# Design review of a minibinder against a DUF6318 protein

The target is a DUF6318 domain-containing protein from Micrococcales.

Target sequence: MGAVVAVGSVVAGCTGGGDPGPSPTVEEPVVTSPSETPEPTPTETGPVKPERPAAMERDDAEGAAAAAEYFASLYGYTLTTLDSTEWEALAHDSCGFCSETLEQVNWLRESGGTHAGGELTLEIDDPVKYVRDAQTGIWPLDGVVKQSAFTVVDGTGDEIASEPAGSREVRVEVGRHDGQWVIVELAPIPEG

Starting binder: QKKKEIIVEFDGKKYLIDTFDEDIKVKSIVETKDSNGNPIYIAVAYWEDSPINKIYELEPVKKV

Predicted starting complex, target first:
């Protein structure tokens, strides 16, 4: 006839109770792959993310033009999806056009509004005719931007903007830093 | 290029736009709400003679 003495709970962690477990306290922001793409959850009707053209790897006027054209192609994608990662990667801090676009993205995120359309297509003819500024290293490239029609709906579902397609002559200033293209500005060309 | 504070008038009311586009033209202004329900004003505007249109958040000119 034995009394069953329950073995006292041996809390293996009791003795270590003051010692926090190993924890990696170092967080490093690593921008590697895009936000997430296991098998991409299909955004079944979302716009296709533009890819960097091979020509952007050139270190010349054609590379600068390719970077400018690529950057323009990000505009509609950025506003429609609110994925501003590539836009931010190419935007120079001094680029007013770039910053204003990010302000629009922030508004859409905060309001719950949606932007549809408004894709830009930039065409720079004969890039080799342009000359890099020797003092700044900036390529001043002239081209035509076309914007597709767009709509904006606010967070309550009300349409607040609807605009048709159009086009305009622009100047894009493209710089290069550490082997990476950056957009310094996109602005209209005054009619002369 | 630096931003300019521009005053625009639309439907008899004045608004401030802080923009890099010196020659913008406002097509429309709509009152809407932010995520907290506060009223905000959104303009559709474009560069002079350009069909590229952008959304700008506006601030009503405060009455003195």
């Amino acid at each position: 006839m034995g009394a069953v003495v329950a073995v006292g709970s041996v809390v293996a962690g009791c003795t270590g109770g003051g010692d926090p477990g190993p924890s990696p306290t170092v967080e490093e922001p690593v921008v590697t792959s895009p936000s997430e793409t296991p098998e991409p959850t299909p955004t079944e009707t979302g716009p296709v993310k533009p890819e960097r053209p091979a020509a952007m790897e050139r270190d010349d006027a054609e590379g600068a033009a390719a970077a400018a054209e690529y950057f323009a192609s990000l505009y509609g994608y950025t506003l429609t999806t609110l994925d501003s990662t590539e836009w931010e990667a190419l935007a120079h801090d001094s680029c007013g056009f770039c910053s204003e676009t990010l302000e629009q993205v922030n508004w859409l995120r905060e309001s719950g509004g949606t932007h549809a359309g408004g894709e830009l297509t930039l065409e720079i003819d004969d890039p080799v005719k342009y000359v890099r500024d020797a003092q700044t290293g900036i390529w001043p490239l002239d081209g035509v931007v076309k914007q597709s029609a767009f709509t904006v709906v606010d967070g309550t579902g009300d349409e607040i903007a609807s605009e048709p397609a159009g086009s305009r002559e622009v100047r894009v200033e493209v710089g290069r830093h550490d082997g990476q293209w950056v957009i310094v500005e996109l602005a209209p060309i005054p009619e002369g | 290029q630096k931003k300019k504070e521009i005053i625009v008038e639309f439907d008899g009311k004045k608004y401030l736009i802080d923009t890099f586009d010196e020659d913008i033209k406002v097509k429309s202004i709509v009152e809407t709400k932010d995520s907290n329900g506060n009223p905000i004003y959104i303009a559709v505007a474009y560069w002079e003679d350009s069909p590229i249109n952008k959304i700008y958040e506006l601030e009503p000119v405060k009455k003195v």

All structures and binding outcomes described here are computed, not measured.

1. The first variant of the binder is T32V+W47R+E48F+N53F. Beforehand, T32 hydrogen-bonds to target D154, W47 lies across target R168, V170 and L186 to P188, and E48 grazes target R168. N53 rests against target F150 and E163, with its backbone bonded to target Q147. As a result of these mutations, predicted affinity decreases. No reliable bound arrangement emerges, so the cause is uncertain, though losing the broad tryptophan contact may contribute. The starting design remains the baseline.

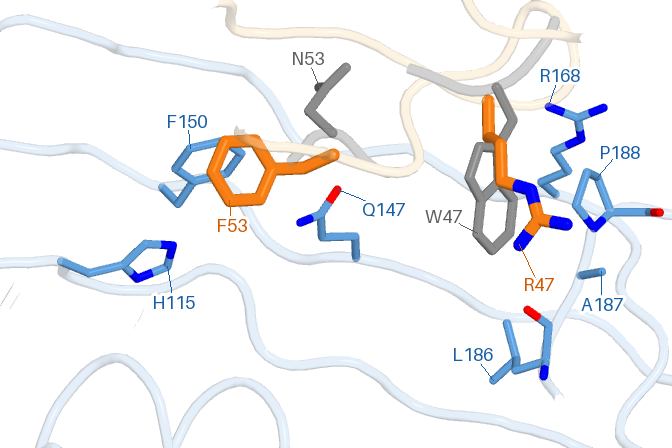
N53F and W47R are overlaid on the earlier pose near target Q147, F150, R168 and P188, with old side chains gray, new ones orange and target residues blue. These views use one predicted model apiece and draw its polar contacts as dashes; the discussion ignores those that don't recur across predictions.

2. In S35K+I40Y+I42Y+P51D, the outgoing serine hydrogen-bonds to the backbone of target E110. Both isoleucines touch target W107, I42 also meets target I160, and the proline sits against target G166 to R168. Against the target, this combination is predicted to make for a worse binder. The variant cannot be placed with any certainty, which leaves the loss unexplained, and it is dropped.

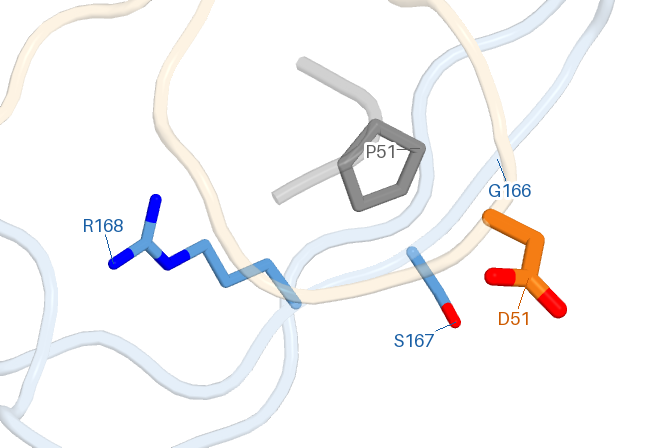
P51D is overlaid on the earlier pose beside target G166, S167 and R168.

3. D21Y+E48G+N53D+P60R replaces a loop aspartate close to the like-charged target E100. E48 grazes target R168, N53 contacts target Q147, F150 and E163, and P60, in the binder's fifth strand, has no lasting partner. This variant probably binds more strongly, by prediction, and becomes the baseline. Y21 hydrogen-bonds to the backbone of target F97 and R60 forms a salt bridge with target E110, while G48 and D53 make little or no contact. The binder shifts, bringing I55 against target V145 and Q147 and letting the Y56 backbone bond to the latter. Relieved repulsion and the new charge pair plausibly help, but no mutation is isolated.

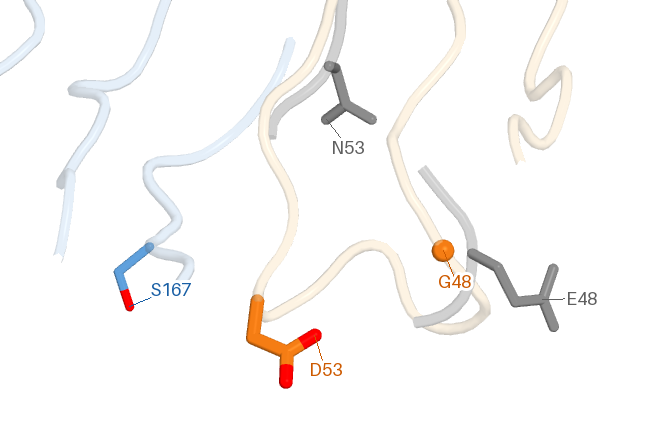
N53D and E48G are shown with target S167, the old binder overlaid on the new pose.

4. Y21H changes only the tyrosine bonded to the backbone of target F97. Against the target, the Y21H variant is predicted to perform worse than the baseline. Histidine merely brushes target G96, F97, E100 and E185. The pose shifts, and binder W47 comes away from target F97 and L186. The smaller ring probably cannot anchor this loop as well, and tyrosine stays.

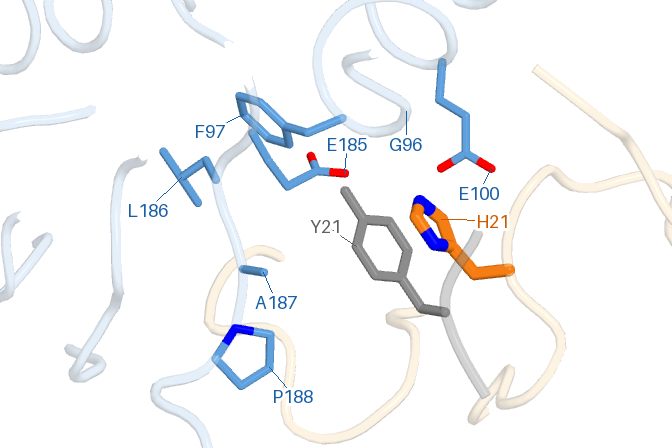
Y21H is shown among target G96, F97, E100 and E185.

5. In D18N+T19S+I55P+Y56L, the first two positions start in light contact with target E100. I55 rests against target V145, Q147 and R168, while Y56 covers target F150, E163 and P164 and bonds through its backbone to target Q147. If we introduce these mutations, what we expect to see is looser binding. There is no dependable complex to inspect. Proline lacks a backbone NH and could distort the fifth strand, but that is an inference from general chemistry. The baseline stands.

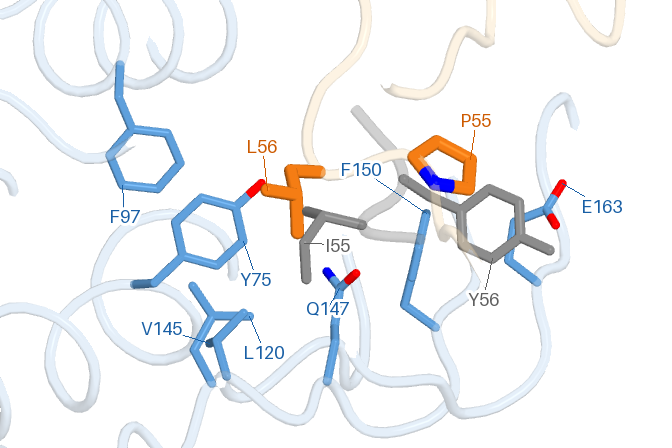
Y56L and I55P are shown with target V145, Q147, F150 and E163.

6. E57F replaces a fifth-strand glutamate that skims target F97, E100 and Q104. As a result of E57F, predicted affinity increases greatly, and the mutation joins the baseline. F57 itself only grazes target Y75 and Q104, so its direct contacts do not explain the size of the gain. Elsewhere, binder Y21 trades its hydrogen bond for packing against target F97 and E100, and binder K54 pairs backbones with target S167. Removing a negative charge near target E100 may let the whole interface settle.

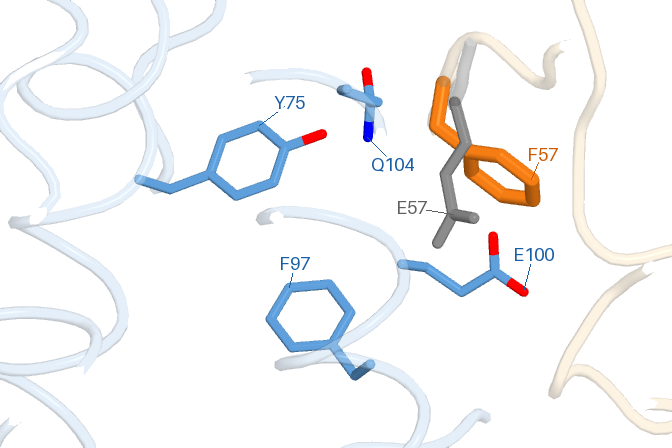
E57F is shown with target Y75, F97, E100 and Q104.

7. F20R alters a loop residue that lies against G96, S99 and E100 on the target's helix and bonds to that glutamate through its backbone. Against the target, F20R makes for a far worse binder in the prediction, and is discarded. Arginine still touches target G96 but reaches over to form a salt bridge with target E185 and a hydrogen bond to the backbone of target L186. Binder positions 19 to 21 all lose their hold on target E100, which the new polar contacts apparently cannot repay.

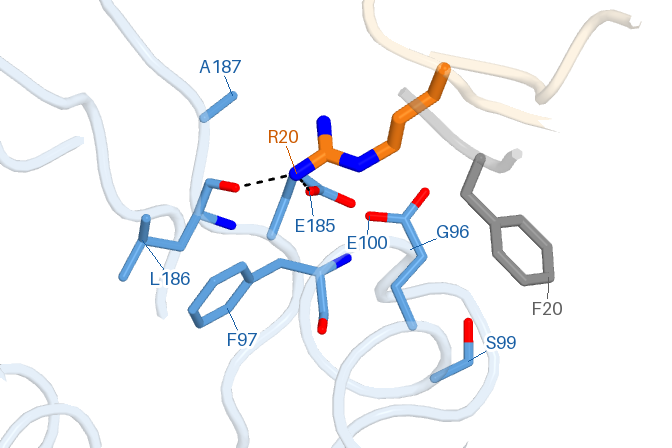
F20R is shown with target G96, S99, E100, E185 and L186.

8. F20Y+I52D+E59L changes the same helix-facing phenylalanine, along with I52, which has no stable contact, and E59, which sits near the like-charged target E100. The prediction is that this variant probably binds more strongly, so it becomes the baseline. Y20 keeps the phenylalanine's contacts, the D52 backbone bonds to target S167, and L59 brushes target E100. Binder D53 gains a salt bridge with target R168, and binder L58 settles against target F150 and A161. Removing another acid near target E100 is a plausible contributor, though the three effects cannot be separated.

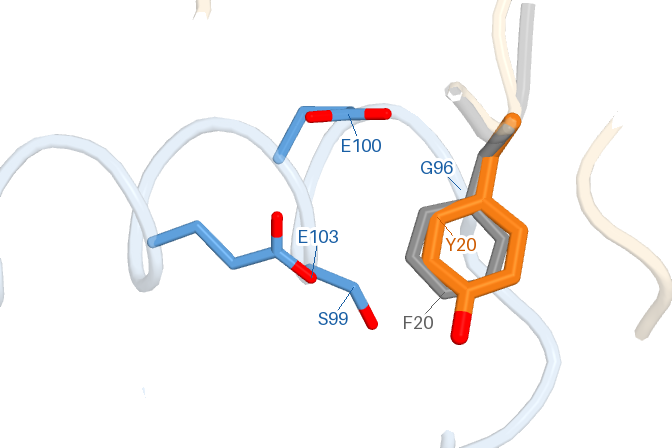
F20Y is shown with target G96, S99, E100 and E103.

9. Y21I+T32N+D52Q+L58W spans the interface. Y21 lies against target F97 and E100, T32 contacts target D154 and I160, D52 bonds to target S167, and L58 sits among target W107, F150, V152 and A161. Against the target, this variant is expected to perform worse than the baseline. W58 picks up target Q104 and L108, but I21 loses target F97, and N32 and Q52 lack their predecessors' hydrogen bonds. Binder V30, S35 and I42 also lose contacts, perhaps displaced by the bulky tryptophan. None of these mutations is kept.

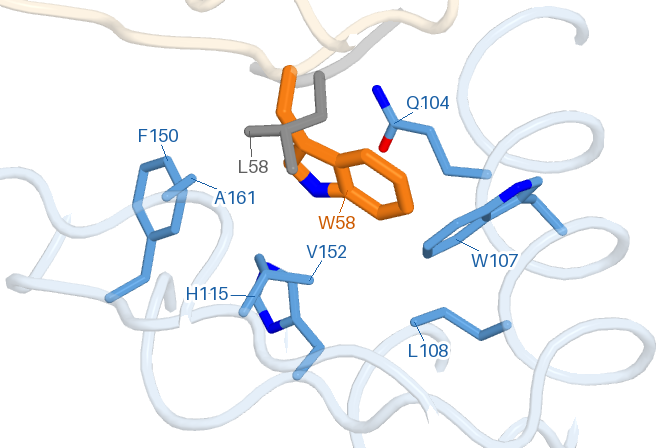
L58W is shown among target Q104, W107, L108, F150 and V152.

10. K13E+S50G+P51K changes one second-strand residue and two loop residues, none in sustained contact with the target. If we introduce these mutations, what we see is essentially steady predicted binding. The new residues also stay clear of the target, and the backbone pairing with target S167 passes from binder K54 to D52. These positions probably tolerate the changes because they lie outside the contact surface. The baseline is unchanged.

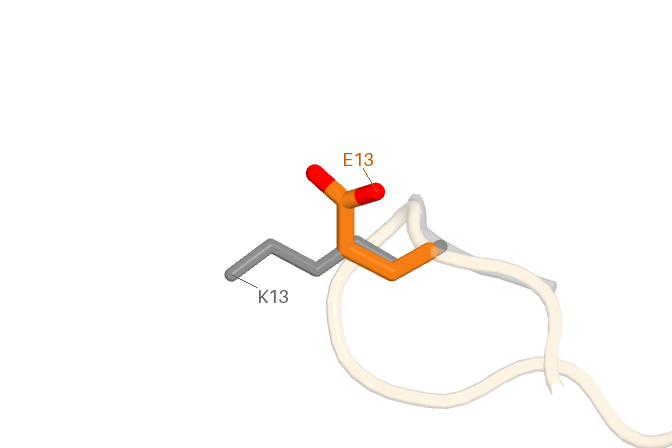
K13E is shown with no target residue near enough to draw.

11. In Q1N+Y21N+D34H+D52N, the original Q1 grazes target S94 and C95, and D34 grazes target E110 and S111. Y21 rests on target F97 and E100, and D52 bonds to target S167. As a result of these mutations, computed affinity decreases, and the variant is set aside. H34 leans on target E110, but N1 loses contact, N21 only skims target P188, and N52 only skims target S167. Loss of the tyrosine ring is a likely factor, consistent with Y21H.

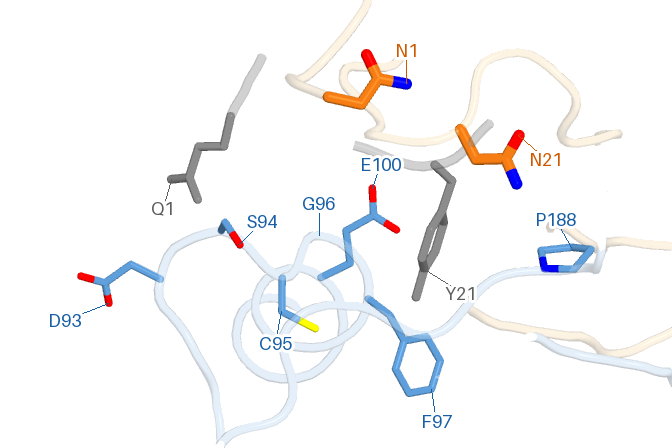
Y21N and Q1N are shown with target S94, C95, F97, E100 and P188.

12. Y20F+Y21N+D34Y replaces both tyrosines lying along target G96 to E100, plus the aspartate at the edge of target E110 and S111. Against the target, these mutations are expected to make for a worse binder. F20 retains most of the contacts of Y20, while N21 again leaves the helix. Y34 meets target E110, and binder R60 loses both that partner and target W107. Either the missing ring at position 21 or the displaced arginine could account for the decline. The baseline stays.

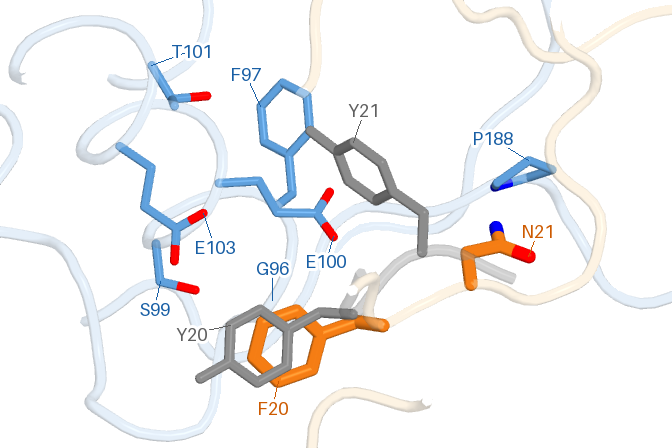
Y20F and Y21N are shown with target G96, F97, S99, E100 and P188.

13. L59F enlarges a fifth-strand leucine in marginal contact with target E100. The L59F variant probably binds less strongly, as modelled, so leucine is retained. F59 only brushes target E100 and W107. Contacts elsewhere move both ways, with binder F57 gaining packing against target Y75 and binder K27 losing packing against target E163, and they offer no clear explanation.

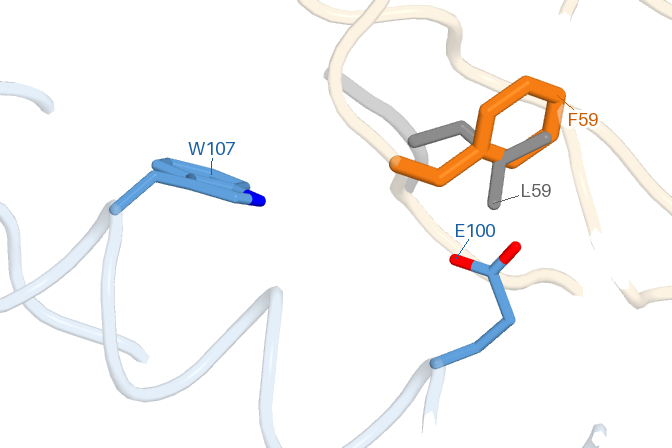
L59F is shown with target E100 and W107.

14. I42F+W47F+K54Y+Y56F alters the fourth and fifth strands. I42 touches target W107 and I160, W47 covers target L186 to P188, K54 pairs backbones with target S167, and Y56 contacts target Q147, F150, E163 and P164. Against the target, this variant is predicted to perform far worse than the baseline, and is rejected. F56 preserves the tyrosine's contacts, but F42 keeps only target W107, F47 keeps only target P188, and Y54 loses the pairing. Binder Y21, S35 and L58 shed contacts too. Poorer fit at positions 42 and 47 is a reasonable suspect, though neither is tested alone.

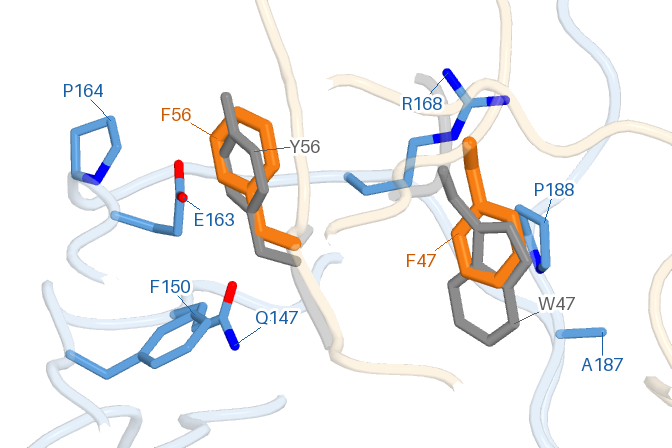
Y56F and W47F are shown with target Q147, F150, E163, A187 and P188.

15. In V44M+K54Q+I55V, the original V44 touches target E163, K54 pairs with target S167, and I55 fits against target V145, Q147, S167 and R168. If we introduce this set, what we expect is looser binding. M44 adds target F150 and A161, and Q54 keeps the pairing, but V55 no longer reaches target V145 and binder L58 loses target F150. Valine may be too short, or methionine may crowd the leucine. The baseline is kept.

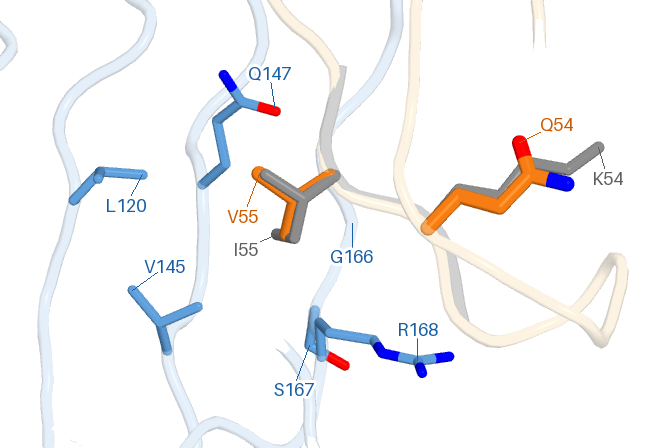
I55V and K54Q are shown with target V145, Q147, S167 and R168.

16. K13E alone reverses the charge of a second-strand lysine with no lasting target contact. With K13E, predicted affinity roughly holds, and the mutation is not adopted. The glutamate also finds no partner. The backbone bond between binder K54 and target S167 disappears without evident cost, suggesting that it is dispensable.

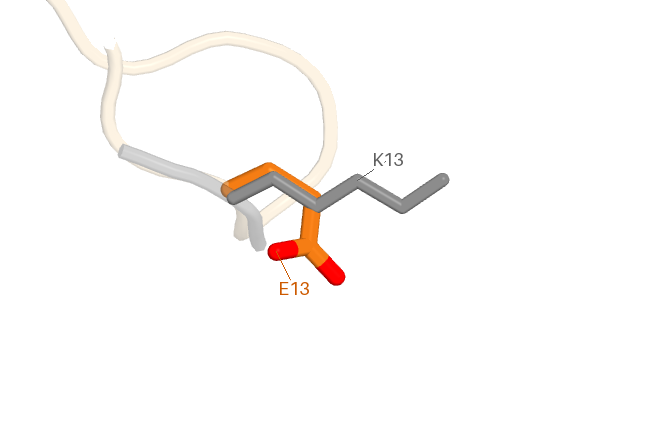
K13E is shown with the old binder overlaid on the new pose and no target residue close enough to draw.

17. Y20K+K33N+S35Q replaces the tyrosine on target G96, S99 and E100, a lysine grazing target S111, and the serine bonded to the backbone of target E110. Against the target, this set makes for an essentially unchanged binder in the prediction, so the baseline stands. K20 stays against target G96 and E100 and keeps its backbone bond, while N33 still grazes target S111. Q35 adds contacts with target R109, S111 and G112, and binder K3 loses its salt bridge to target E103. The contrast with F20R suggests that staying on the helix matters more than charge at position 20, although Q35 could be masking a cost.

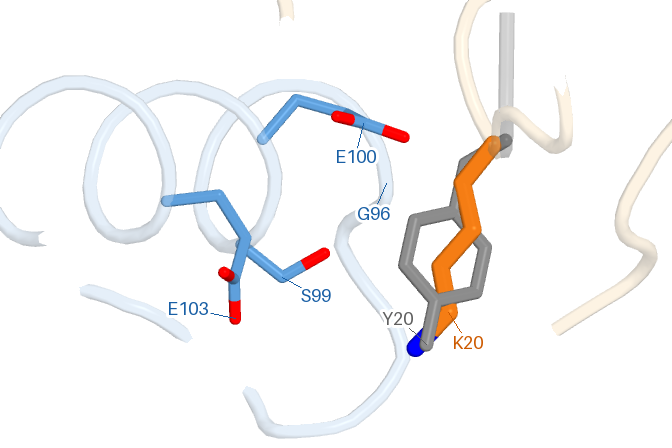
Y20K is shown with target G96, S99, E100 and E103.

The best design overall is variant 8, which carries F20Y+D21Y+E48G+I52D+N53D+E57F+E59L+P60R relative to the start. It is predicted to bind far better than the starting binder, and its interface is modelled with confidence.

Final binder: QKKKEIIVEFDGKKYLIDTYYEDIKVKSIVETKDSNGNPIYIAVAYWGDSPDDKIYFLLRVKKV

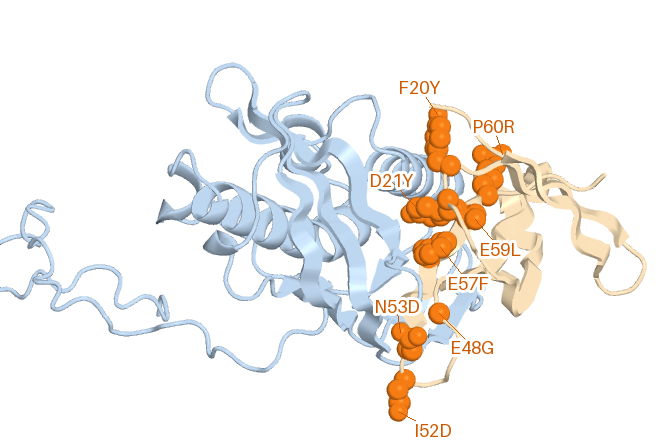
The final complex is shown with the target pale blue, the binder pale orange and the side chains that differ from the start as orange spheres.

The predictions favor a binder that keeps acidic side chains away from target E100. Every improvement removes one, at binder position 21, 57 or 59, though only E57F is tested alone. Phenylalanine is favored at 57, whereas leucine does better than phenylalanine at 59. Position 21 favors tyrosine, and every variant replacing it fares worse. Position 20 needs a side chain that stays on the helix and preserves the backbone bond to target E100, as tyrosine, phenylalanine and lysine do and arginine does not.

The binder's fifth strand carries much of the remaining modelled interface: isoleucine at 55 reaches target V145, an aromatic ring at 56 covers target F150, leucine at 58 sits by target W107 and V152, and arginine at 60 pairs with target E110. Binder I42 and W47 add hydrophobic packing, T32 and S35 supply hydrogen bonds, and K3, K27 and D53 pair with target E103, E163 and R168, respectively. On the evidence of combined mutations, the predictions favor avoiding proline or valine at 55, replacements for W47, and extra bulk at 42, 44 or 58, even where a larger side chain gains contacts of its own.